# Heavy- and Light-Chain Swaps at a Lysine-Edged β-Strand Site on a Streptococcal Acetyltransferase

The most distinctive residue of this site is a lysine, the second of an adjacent pair in a loop at the edge of a strand surface. It offers a binder a positive charge and a long aliphatic stem, while the strands beside it are largely greasy. The target is an acetyltransferase from *Streptococcus*, and the binder is an antibody Fv with a heavy chain (HC) and a light chain (LC). Structures and outcomes alike are computed by a prediction model; no binding has been measured.

Target sequence: MDKQAHSENQITLLALLNDEIAGIVNITADQRKRVQHIGDLFIVIGKKYWNNGLGSLLLEEVVEWAQASGILRRLQLTVQTRNQAAVHLYQKNGFVIEGRQDRGAYIEEGKFIDVYLMGRLID

Starting Fv: VH: QVQLQQSGAELVKPGASVKISCKASGVNFMASLINWVKQRPGKGLEWIGQILLFIGVTNYNGKFKGKATLTADKSSSTAYMQLSSLSSEDSAVYFCARWHLESESVAMDYWGQGTSVTVSS VL: DIQMTQTTSSLSASLGDRVTISCRASQDISNYLNWYQQKPDGTVKLLIYYASNLQSGVPSRFSGSGSGTDYSLTISNLEQEDIATYFCQQDYKSPYTFGGGTKLEIK

Computed backbone of the complex, before any changes:
């Protein structure tokens, strides 16, 4: 697993299997003092590696990093409502659904998709 | 809509270097890999390598290590391939093609128009 | 490296025909096999992914089949626009390799 911290509140974790990119997790955050404690979380797992626990591993690692940051107090994300496996994964890791946005995203296929807004506090 | 726009044809001398661009529009750059593929006249296709636009991580076909260098500028969603120490064997059409990690297709689903590189003395 | 073999380098057929193009991998690739079409003007598009899934916007006269090491692309009711070279490609294991291509011509 490769880690690359971009700042005190931003990181990318990369999972490599046999020289293939198998998964990515990233936290982006604003540098302005009023909002620098909020991390926007992004996770993608390559389709051939689904259902192997990689998503849980990457999420656990990035949450641990965020907890140790001393600056992040909240992680948040947007997830498609139809992606119940991902919603379940986030809930197991302390994220809660805080809202729903119908037509919350425009995807590459020219379609709108409904999303959940999910968050986790860090203390 | 996803579109890959490549830079124009190049005519170069042996021993020189060339840098080809591939601007990706309408893509989710955080999960998009840009692949590069070589096609010599009358020959098949060879996979050169790929780069993740978001963080610039690369995976190369070992045949092209030392020949090709892949980079990306995430602010412009543009991938680059530099070919070094050019010889006549490098004369080809070079394609960029997008692979999305979460796409159901799990394949190179969008291709650029190709960039012709001609190495002549 | 996994080698992909298309033993037929060129093929002639008549309009309306059904043609089958074969592709063989040097090892089991577990249906991680794609088919691409390259038109005479050089443009390339994805036809079939994961052995048998039809890419969005591709006519239903195209179909893919096979498993393990042996795969096929079938074009039913051949049309003039199907004049192209067809490449298989494995994405099971890096480096992702292509077959040599099968050029299809209309009689």
């Amino acid at each position: 697993m490769d880690k690359q911290a971009h700042s005190e509140n931003q990181i990318t974790l990369l999972a490599l299997l046999n020289d293939e990119i198998a998964g990515i997790v990233n936290i982006t955050a604003d540098q302005r003092k009023r909002v620098q404690h909020i991390g926007d979380l992004f996770i993608v797992i390559g389709k051939k590696y689904w259902n192997n626990g990689l998503g849980s591993l990457l999420l656990e690692e990035v949450v641990e990093w965020a907890q140790a940051s001393g600056i992040l107090r909240r992680l948040q994300l947007t997830v498609q409502t139809r992606n119940q496996a991902a919603v379940h994964l986030y809930q197991k890791n302390g994220f809660v659904i805080e809202g729903r946005q119908d037509r919350g995203a425009y995807i590459e296929e020219g379609k709108f998709i409904d999303v959940y807004l999910m968050g986790r506090l860090i203390d | 809509q996803v579109q890959l726009q490549q830079s124009g044809a190049e005519l170069v001398k042996p021993g020189a270097s060339v840098k080809i661009s591939c601007k990706a529009s309408g893509v989710n750059f955080m999960a998009s890999l840009i692949n590069w593929v070589k096609q010599r006249p009358g020959k098949g296709l060879e996979w050169i390598g790929q780069i993740l636009l978001f963080i610039g991580v690369t995976n190369y076909n070992g045949k092209f290590k030392g020949k090709a260098t892949l980079t990306a500028d995430k602010s412009s969603s543009t991938a680059y391939m530099q070919l070094s120490s050019l010889s006549s064997e490098d004369s080809a059409v070079y394609f960029c093609a997008r692979w999305h990690l979460e796409s159901e297709s799990v394949a190179m689903d969008y291709w650029g128009q190709g960039t012709s590189v001609t190495v002549s003395s | 490296d996994i080698q992909m073999t298309q033993t037929t380098s060129s093929l002639s057929a008549s309009l309306g025909d059904r043609v089958t193009i074969s592709c063989r991998a040097s090892q089991d690739i577990s249906n991680y096999l794609n088919w691409y079409q390259q038109k005479p003007d050089g443009t390339v598009k994805l036809l079939i992914y994961y052995a048998s899934n039809l890419q969005s916007g591709v006519p239903s006269r195209f179909s893919g089949s096979g498993s393990g090491t042996d795969y096929s692309l079938t074009i039913s009711n051949l049309e003039q626009e199907d004049i192209a070279t067809y490449f298989c490609q494995q994405d099971y294991k890096s480096p992702y390799t292509f077959g040599g291509g099968t050029k299809l011509e209309i009689k």

Numbering runs sequentially along each chain as shown. The lysine is target Lys48. In the starting model, LC Tyr32 packs against it, and LC Asp91 and Tyr92 hydrogen-bond to it through their backbones. LC Tyr96 reaches target Glu20. The heavy chain covers the strands: CDR-H2 residues Leu52, Phe54, Ile55 and Val57 lie over target Thr12, Leu14, Ile21, Ile24 and Asn26, while CDR-H3 residues Leu101 and Glu102 meet Val44. HC Asn59 hydrogen-bonds to the backbone of Asp19, and HC Arg98 forms a salt bridge with Glu108.

## HC glutamate 102 to aspartate

The first variant shortens an acidic side chain in CDR-H3. It scores level with the starting design, which stays the running best. Glu102 packs on target Val44; Asp102 only grazes Val44 and Lys47. The swap keeps the charge and removes one carbon, so a small effect is plausible. Nearby, HC Leu101 loses a backbone hydrogen bond with Lys47, while HC Ser103 gains packing on Trp50.

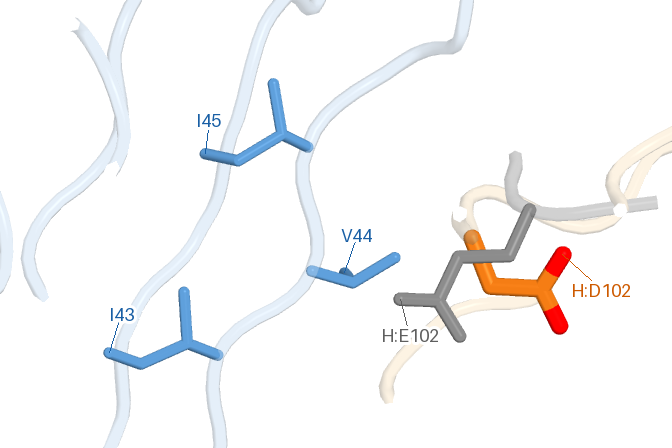
HC glutamate 102 to aspartate, with the old side chain in gray, the new one in orange, and target Ile43, Val44 and Ile45 in blue. These views use one predicted model apiece and draw its polar contacts as dashes; only those that persist from model to model count as bonds in the text.

## HC phenylalanine 54 to leucine, with HC glutamate 102 to tryptophan

This variant changes CDR-H2 and CDR-H3 together. It is a poorer predicted binder, and the running best is unchanged. Before the swaps, Phe54 packs on target Asn26 and Glu102 on Val44; afterwards, the model places neither new side chain with confidence. Leucine gives up an aromatic ring, and tryptophan trades a charge for much greater bulk. Either could contribute, but the pair cannot be separated here.

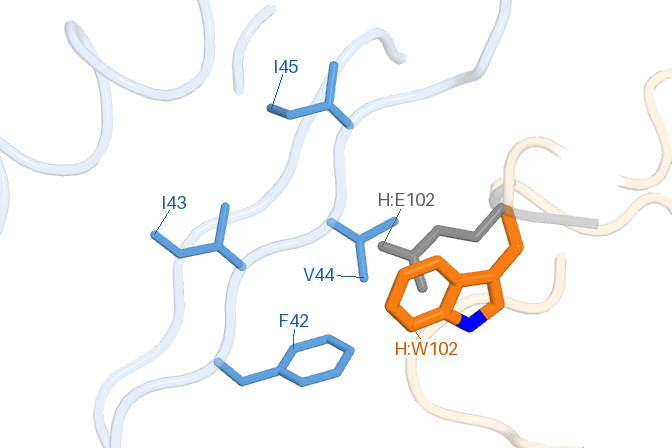
HC glutamate 102 to tryptophan, with target Phe42, Ile43, Val44 and Ile45.

## HC isoleucine 55 to threonine, with HC histidine 100 to aspartate

Here a greasy CDR-H2 residue becomes smaller and more polar, and a CDR-H3 histidine becomes acidic. The double variant comes out ahead in the prediction and becomes the running best. Ile55 packs on target Thr12 and Leu14; Thr55 keeps only Leu14. His100 merely brushes Glu108, and Asp100 has no lasting target contact. Elsewhere, HC Met30 gains Asn26, HC Glu102 gains Phe42, and LC Ser56 gains a hydrogen bond to Glu109, against the loss of HC Leu101's backbone bond with Lys47. These gains may help, but neither swap can claim the credit alone.

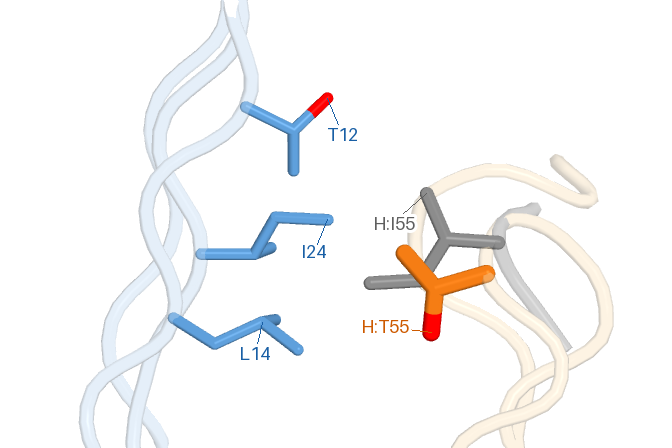
HC isoleucine 55 to threonine, with target Thr12, Leu14 and Ile24.

## LC serine 94 to aspartate

This swap puts a negative charge in CDR-L3. It is predicted to weaken binding by a large margin, so the running best stands. Ser94 packs on target Glu20 and hydrogen-bonds to it through its backbone; Asp94 has no reliably modelled position. Repulsion between two acidic side chains is a likely reason.

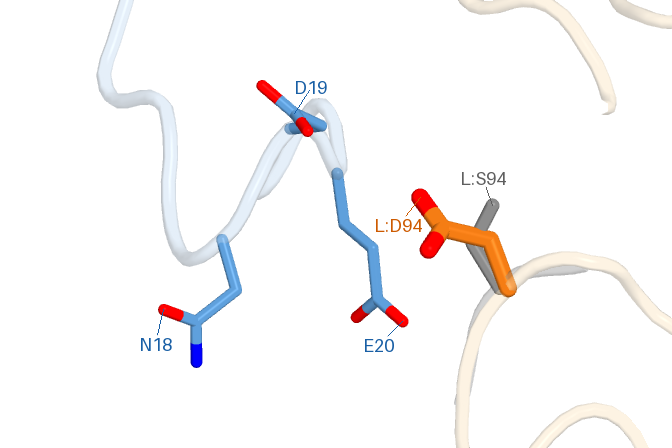
LC serine 94 to aspartate, the variant laid onto the earlier design's pose, with target Asn18, Asp19 and Glu20.

## HC phenylalanine 54 to arginine, with LC tyrosine 32 to phenylalanine

One swap brings a charge into CDR-H2; the other removes a hydroxyl from CDR-L1. Together they score far below the running best, which is retained. Phe54 packs on target Thr12, Ile24 and Asn26, whereas Arg54 makes only light contact with His6, Thr12, Asn26 and Thr28. Phe32 still packs on Lys48, as Tyr32 does. The thinner contact at position 54 suggests that a charged chain replaces the aromatic ring poorly, though the joint test leaves this unproven.

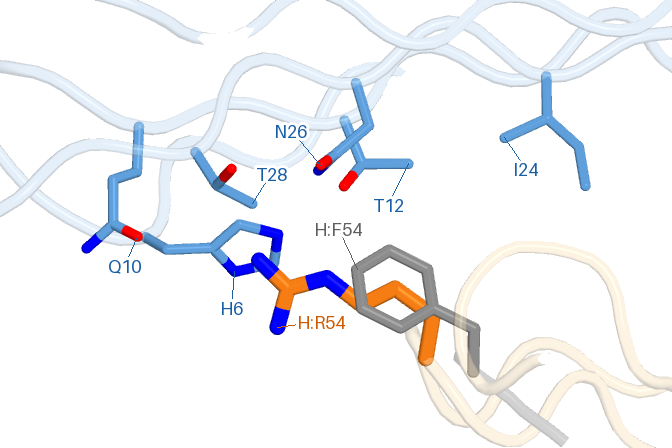
HC phenylalanine 54 to arginine, with target His6, Gln10, Thr12, Ile24, Asn26 and Thr28.

## LC tyrosine 32 to lysine

This single swap sets a lysine opposite a lysine. It is computed to be strongly unfavorable, and the running best remains. Tyr32 packs its ring on target Lys48; Lys32 has no dependable placement. The probable cause is like-charge repulsion, together with the loss of the aromatic surface.

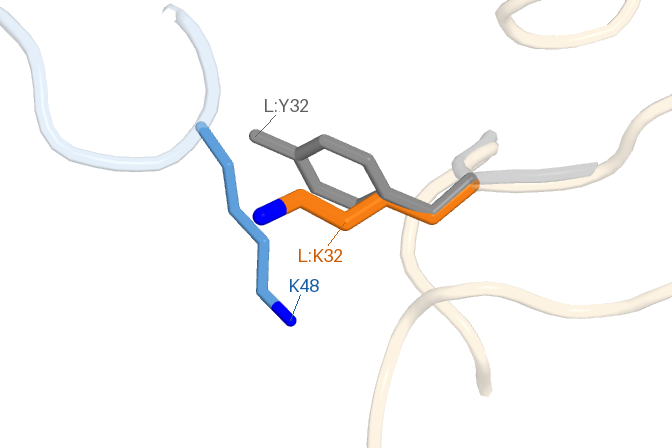
LC tyrosine 32 to lysine, the variant laid onto the earlier design's pose, with target Lys48.

## HC phenylalanine 54 to tryptophan, with LC tyrosine 32 to lysine

The same light-chain lysine now accompanies a larger aromatic residue in CDR-H2. The variant falls far behind in the prediction, leaving the running best in place. Phe54's packing on target Thr12, Ile24 and Asn26 and Tyr32's packing on Lys48 both give way to uncertain placements. Because Lys32 alone is already strongly unfavorable in the model, this result says little about Trp54.

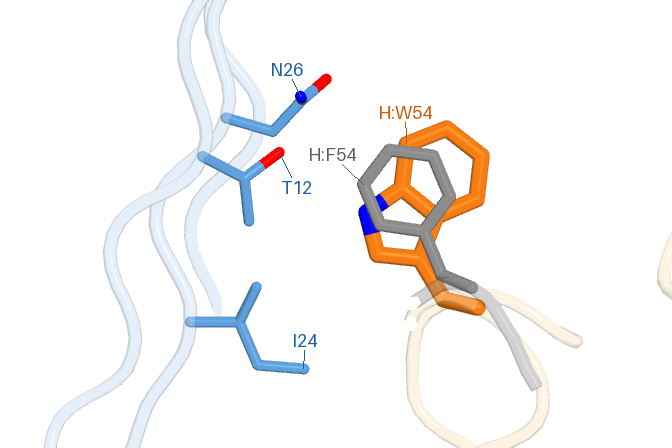
HC phenylalanine 54 to tryptophan, with target Thr12, Ile24 and Asn26.

## HC threonine 55 to asparagine

This variant replaces the threonine of the running best with an amide side chain. It is a much poorer predicted binder and is not carried forward. Thr55 packs on target Leu14, while Asn55 is not confidently positioned. Threonine has a methyl group to offer a greasy leucine; asparagine ends in a polar amide, which probably suits that neighbor less well.

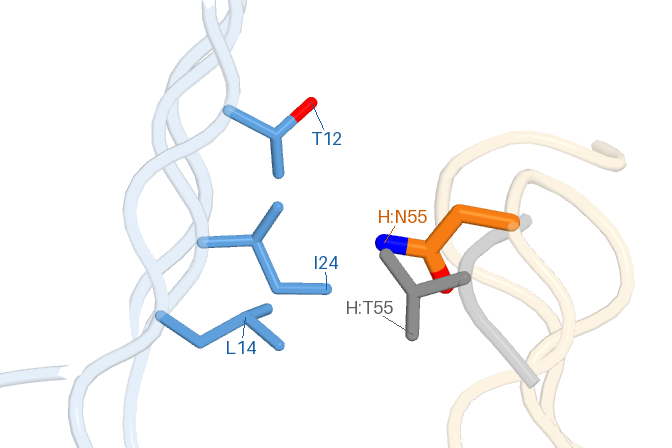
HC threonine 55 to asparagine, with target Thr12, Leu14 and Ile24.

## LC tyrosine 96 to tryptophan

A CDR-L3 tyrosine becomes a bulkier aromatic residue. Predicted binding weakens greatly, and the running best holds. Tyr96 packs on target Glu20, but the model cannot settle Trp96. The added size, the missing tyrosine hydroxyl, or both may be at fault.

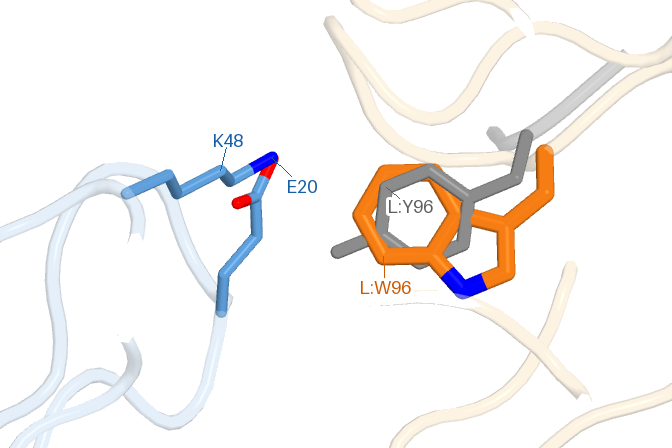
LC tyrosine 96 to tryptophan, with target Glu20 and Lys48.

## HC leucine 101 to threonine, with LC tyrosine 96 to phenylalanine

This pair makes a CDR-H3 leucine smaller and more polar, and strips the hydroxyl from LC Tyr96. It scores far below the running best, which does not change. Leu101 packs on target Val44 and Tyr96 on Glu20; neither replacement is placed with confidence. Threonine offers Val44 less greasy surface, a plausible handicap, but the share owed to each swap is unknown.

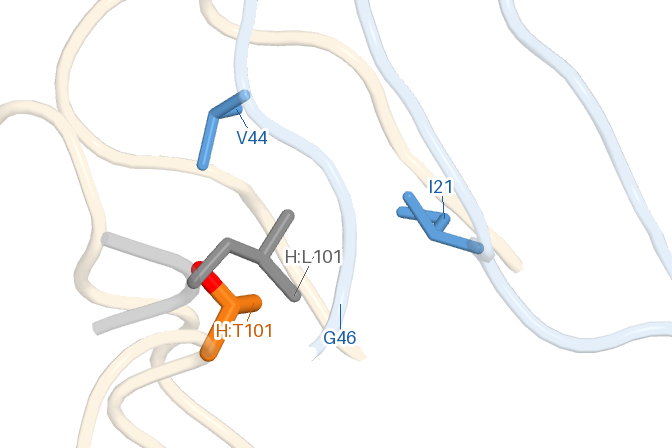
HC leucine 101 to threonine, with target Ile21, Val44 and Gly46.

## HC valine 57 to threonine

In CDR-H2, a hydroxyl replaces one methyl group with little change in size. The variant is a better predicted binder and becomes the running best. Both Val57 and Thr57 pack on target Leu14 and Ile21, so the similar shape appears to preserve the contact. LC Ser56 loses its hydrogen bond to Glu109. The listed contacts therefore do not explain the gain.

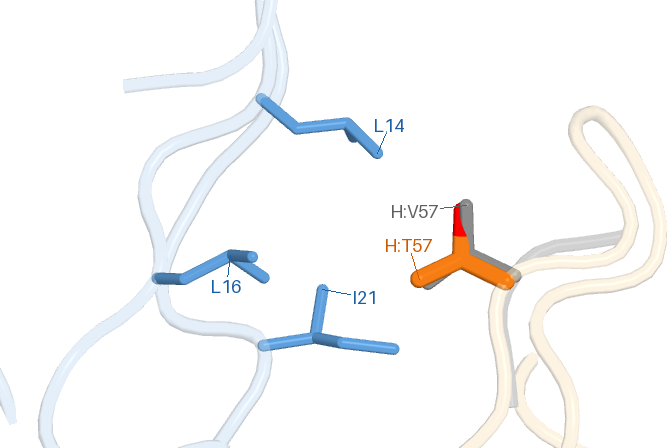
HC valine 57 to threonine, with target Leu14, Leu16 and Ile21.

## HC leucine 33 to phenylalanine, with LC tyrosine 96 to phenylalanine

This variant enlarges a CDR-H1 residue and again removes the hydroxyl at LC position 96. It comes out behind in the prediction, and the running best is kept. Phe33 packs on target Ile21 as Leu33 does, and Phe96 stays on Glu20 as Tyr96 does. Around them, HC Leu52 and Leu101 gain Ile24 while HC Phe54 loses it. The retained contacts do not show which swap is responsible.

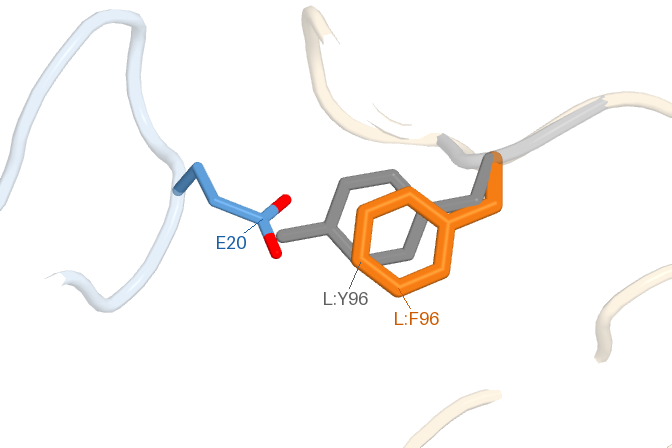
LC tyrosine 96 to phenylalanine, the old binder laid onto the new pose, with target Glu20.

## HC asparagine 59 to serine, with LC tyrosine 32 to tryptophan

A shorter polar residue enters CDR-H2, and a larger aromatic one enters CDR-L1. The combination is computed to be highly unfavorable, so the running best persists. Yet Ser59's side chain hydrogen-bonds to the backbone of target Asp19, where Asn59 had only skimmed Asp19 and Glu20, and Trp32 still packs on Lys48. Contacts alone give no reason for the drop, nor do they divide the blame.

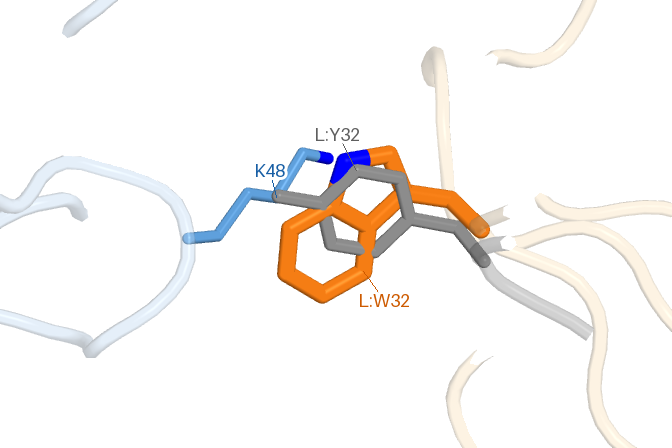
LC tyrosine 32 to tryptophan, with target Lys48.

## HC glutamate 102 to aspartate, on the current background

The opening swap returns in a changed design. It again makes essentially no difference to the predicted ranking, and the running best keeps its glutamate. Glu102 packs on target Phe42 and Val44; Asp102 keeps Val44 alone. As before, the charge survives and the reach shortens, which fits a minor effect.

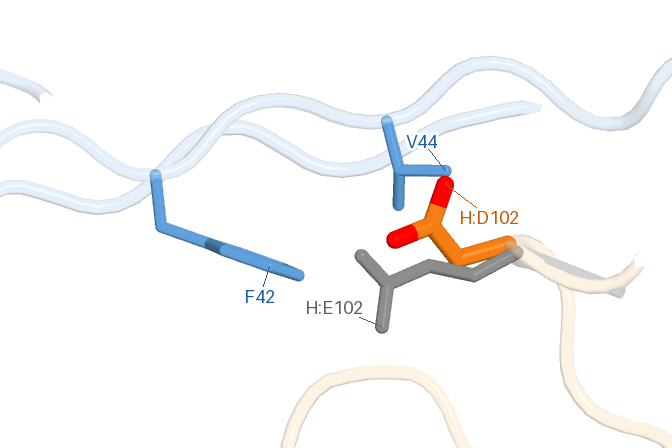
HC glutamate 102 to aspartate, with target Phe42 and Val44.

## HC leucine 33 to isoleucine

This CDR-H1 swap exchanges one greasy isomer for another. It ranks about even with the running best, which is left as it was. Both Leu33 and Ile33 pack on target Ile21. Equal size and similar greasiness offer a reasonable explanation.

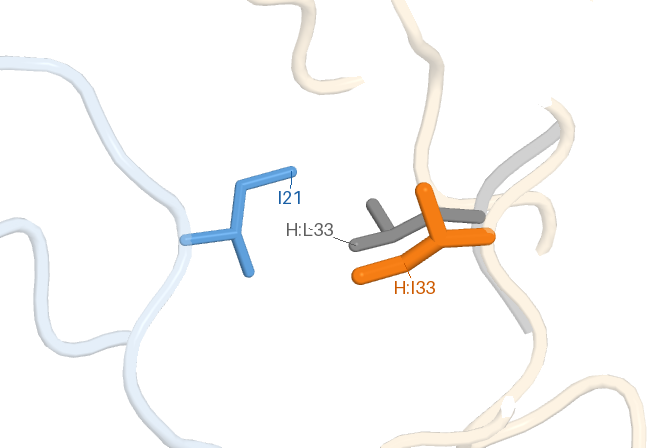
HC leucine 33 to isoleucine, with target Ile21.

## HC tryptophan 99 to tyrosine, with LC aspartate 91 to glycine

One aromatic residue replaces another in CDR-H3, while a CDR-L3 residue loses its side chain. The pair is predicted to strengthen binding and becomes the running best. Trp99 has no steady target contact, and Tyr99 just reaches Gly46. Gly91 keeps the hydrogen bond to Lys48, as expected for a bond made by the binder's backbone. Against this, HC Glu104 loses a salt bridge with Lys47 and LC Tyr96 loses its packing on Glu20. The contacts do not account for the improvement, and the two swaps are not separated.

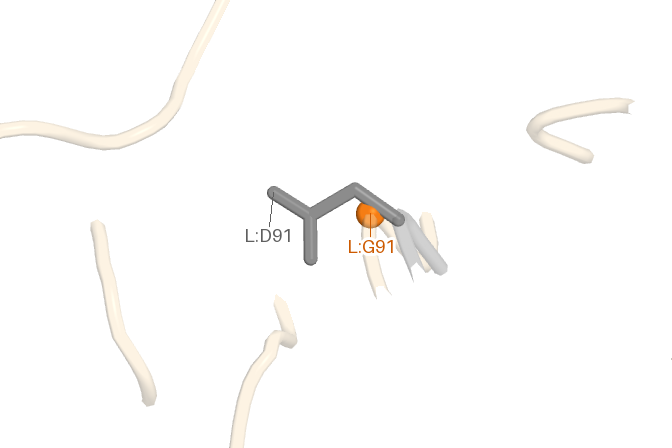
LC aspartate 91 to glycine, with no target residue close enough to be drawn.

## HC leucine 52 to isoleucine

This variant moves a branch point within a greasy CDR-H2 side chain. It scores far below the running best and is not adopted. Leu52 packs on target Leu14 and Ile21; Ile52 keeps both and adds Ile24. Its neighbors lose ground, however: HC Phe54 leaves Thr12, Thr57 leaves Ile21, and Asn59 leaves Asp19. The altered shape may disturb the rest of CDR-H2.

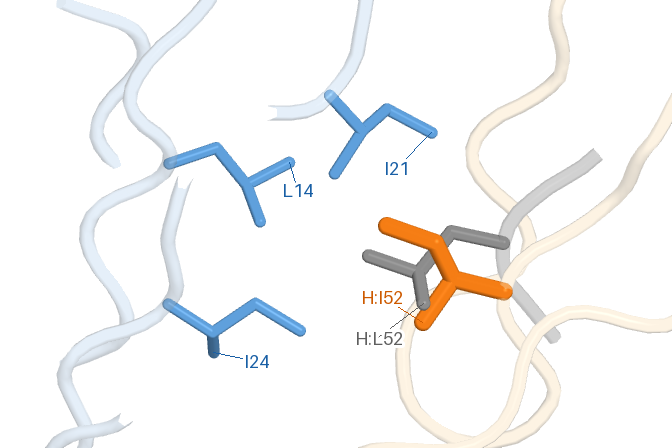
HC leucine 52 to isoleucine, with target Leu14, Ile21 and Ile24.

## The final design

The best design overall is the one reached with HC Tyr99 and LC Gly91. It also carries HC Thr55, Thr57 and Asp100. Its predicted advantage over the starting Fv is large, though the modelled interface earns only moderate confidence.

Final Fv: VH: QVQLQQSGAELVKPGASVKISCKASGVNFMASLINWVKQRPGKGLEWIGQILLFTGTTNYNGKFKGKATLTADKSSSTAYMQLSSLSSEDSAVYFCARYDLESESVAMDYWGQGTSVTVSS VL: DIQMTQTTSSLSASLGDRVTISCRASQDISNYLNWYQQKPDGTVKLLIYYASNLQSGVPSRFSGSGSGTDYSLTISNLEQEDIATYFCQQGYKSPYTFGGGTKLEIK

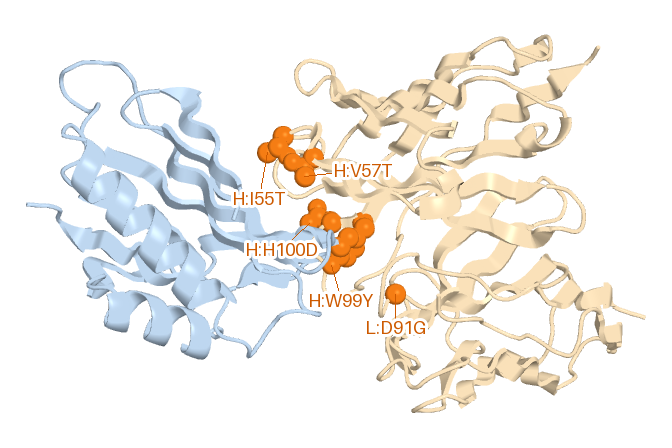
The whole final complex, with the target in pale blue, the binder in pale orange, and the side chains that differ from the start as orange spheres.

## What this target wants from a binder

The predictions favor a heavy chain that covers the strands with closely fitted, mostly greasy side chains. Leucine suits HC position 52 better than isoleucine, even though both reach Leu14 and Ile21. At position 33, leucine and isoleucine serve Ile21 about equally. At position 57, threonine is preferred to valine. Threonine at position 55 belongs to a favorable pair, and asparagine is a poor replacement for it. Phenylalanine at 54 and leucine at 101 remain the safer choices, but their alternatives were tried only in company. At 102, glutamate and aspartate are nearly interchangeable.

On the light-chain side, the predictions favor an aromatic residue facing Lys48 at position 32, with tyrosine the version retained. Lysine there is best avoided; phenylalanine and tryptophan keep the contact but appear only in unfavorable pairs. Near Glu20, serine at 94 is strongly preferred to aspartate. Tyrosine at 96 is preferred to tryptophan, with the case against phenylalanine less certain. At position 91, glycine can preserve the backbone bond to Lys48, although its own contribution to the predicted gain is unresolved.

The broader lesson is to match charge and shape to the local surface: avoid positive charge against Lys48 and negative charge against Glu20, and do not assume that a retained contact means retained predicted binding.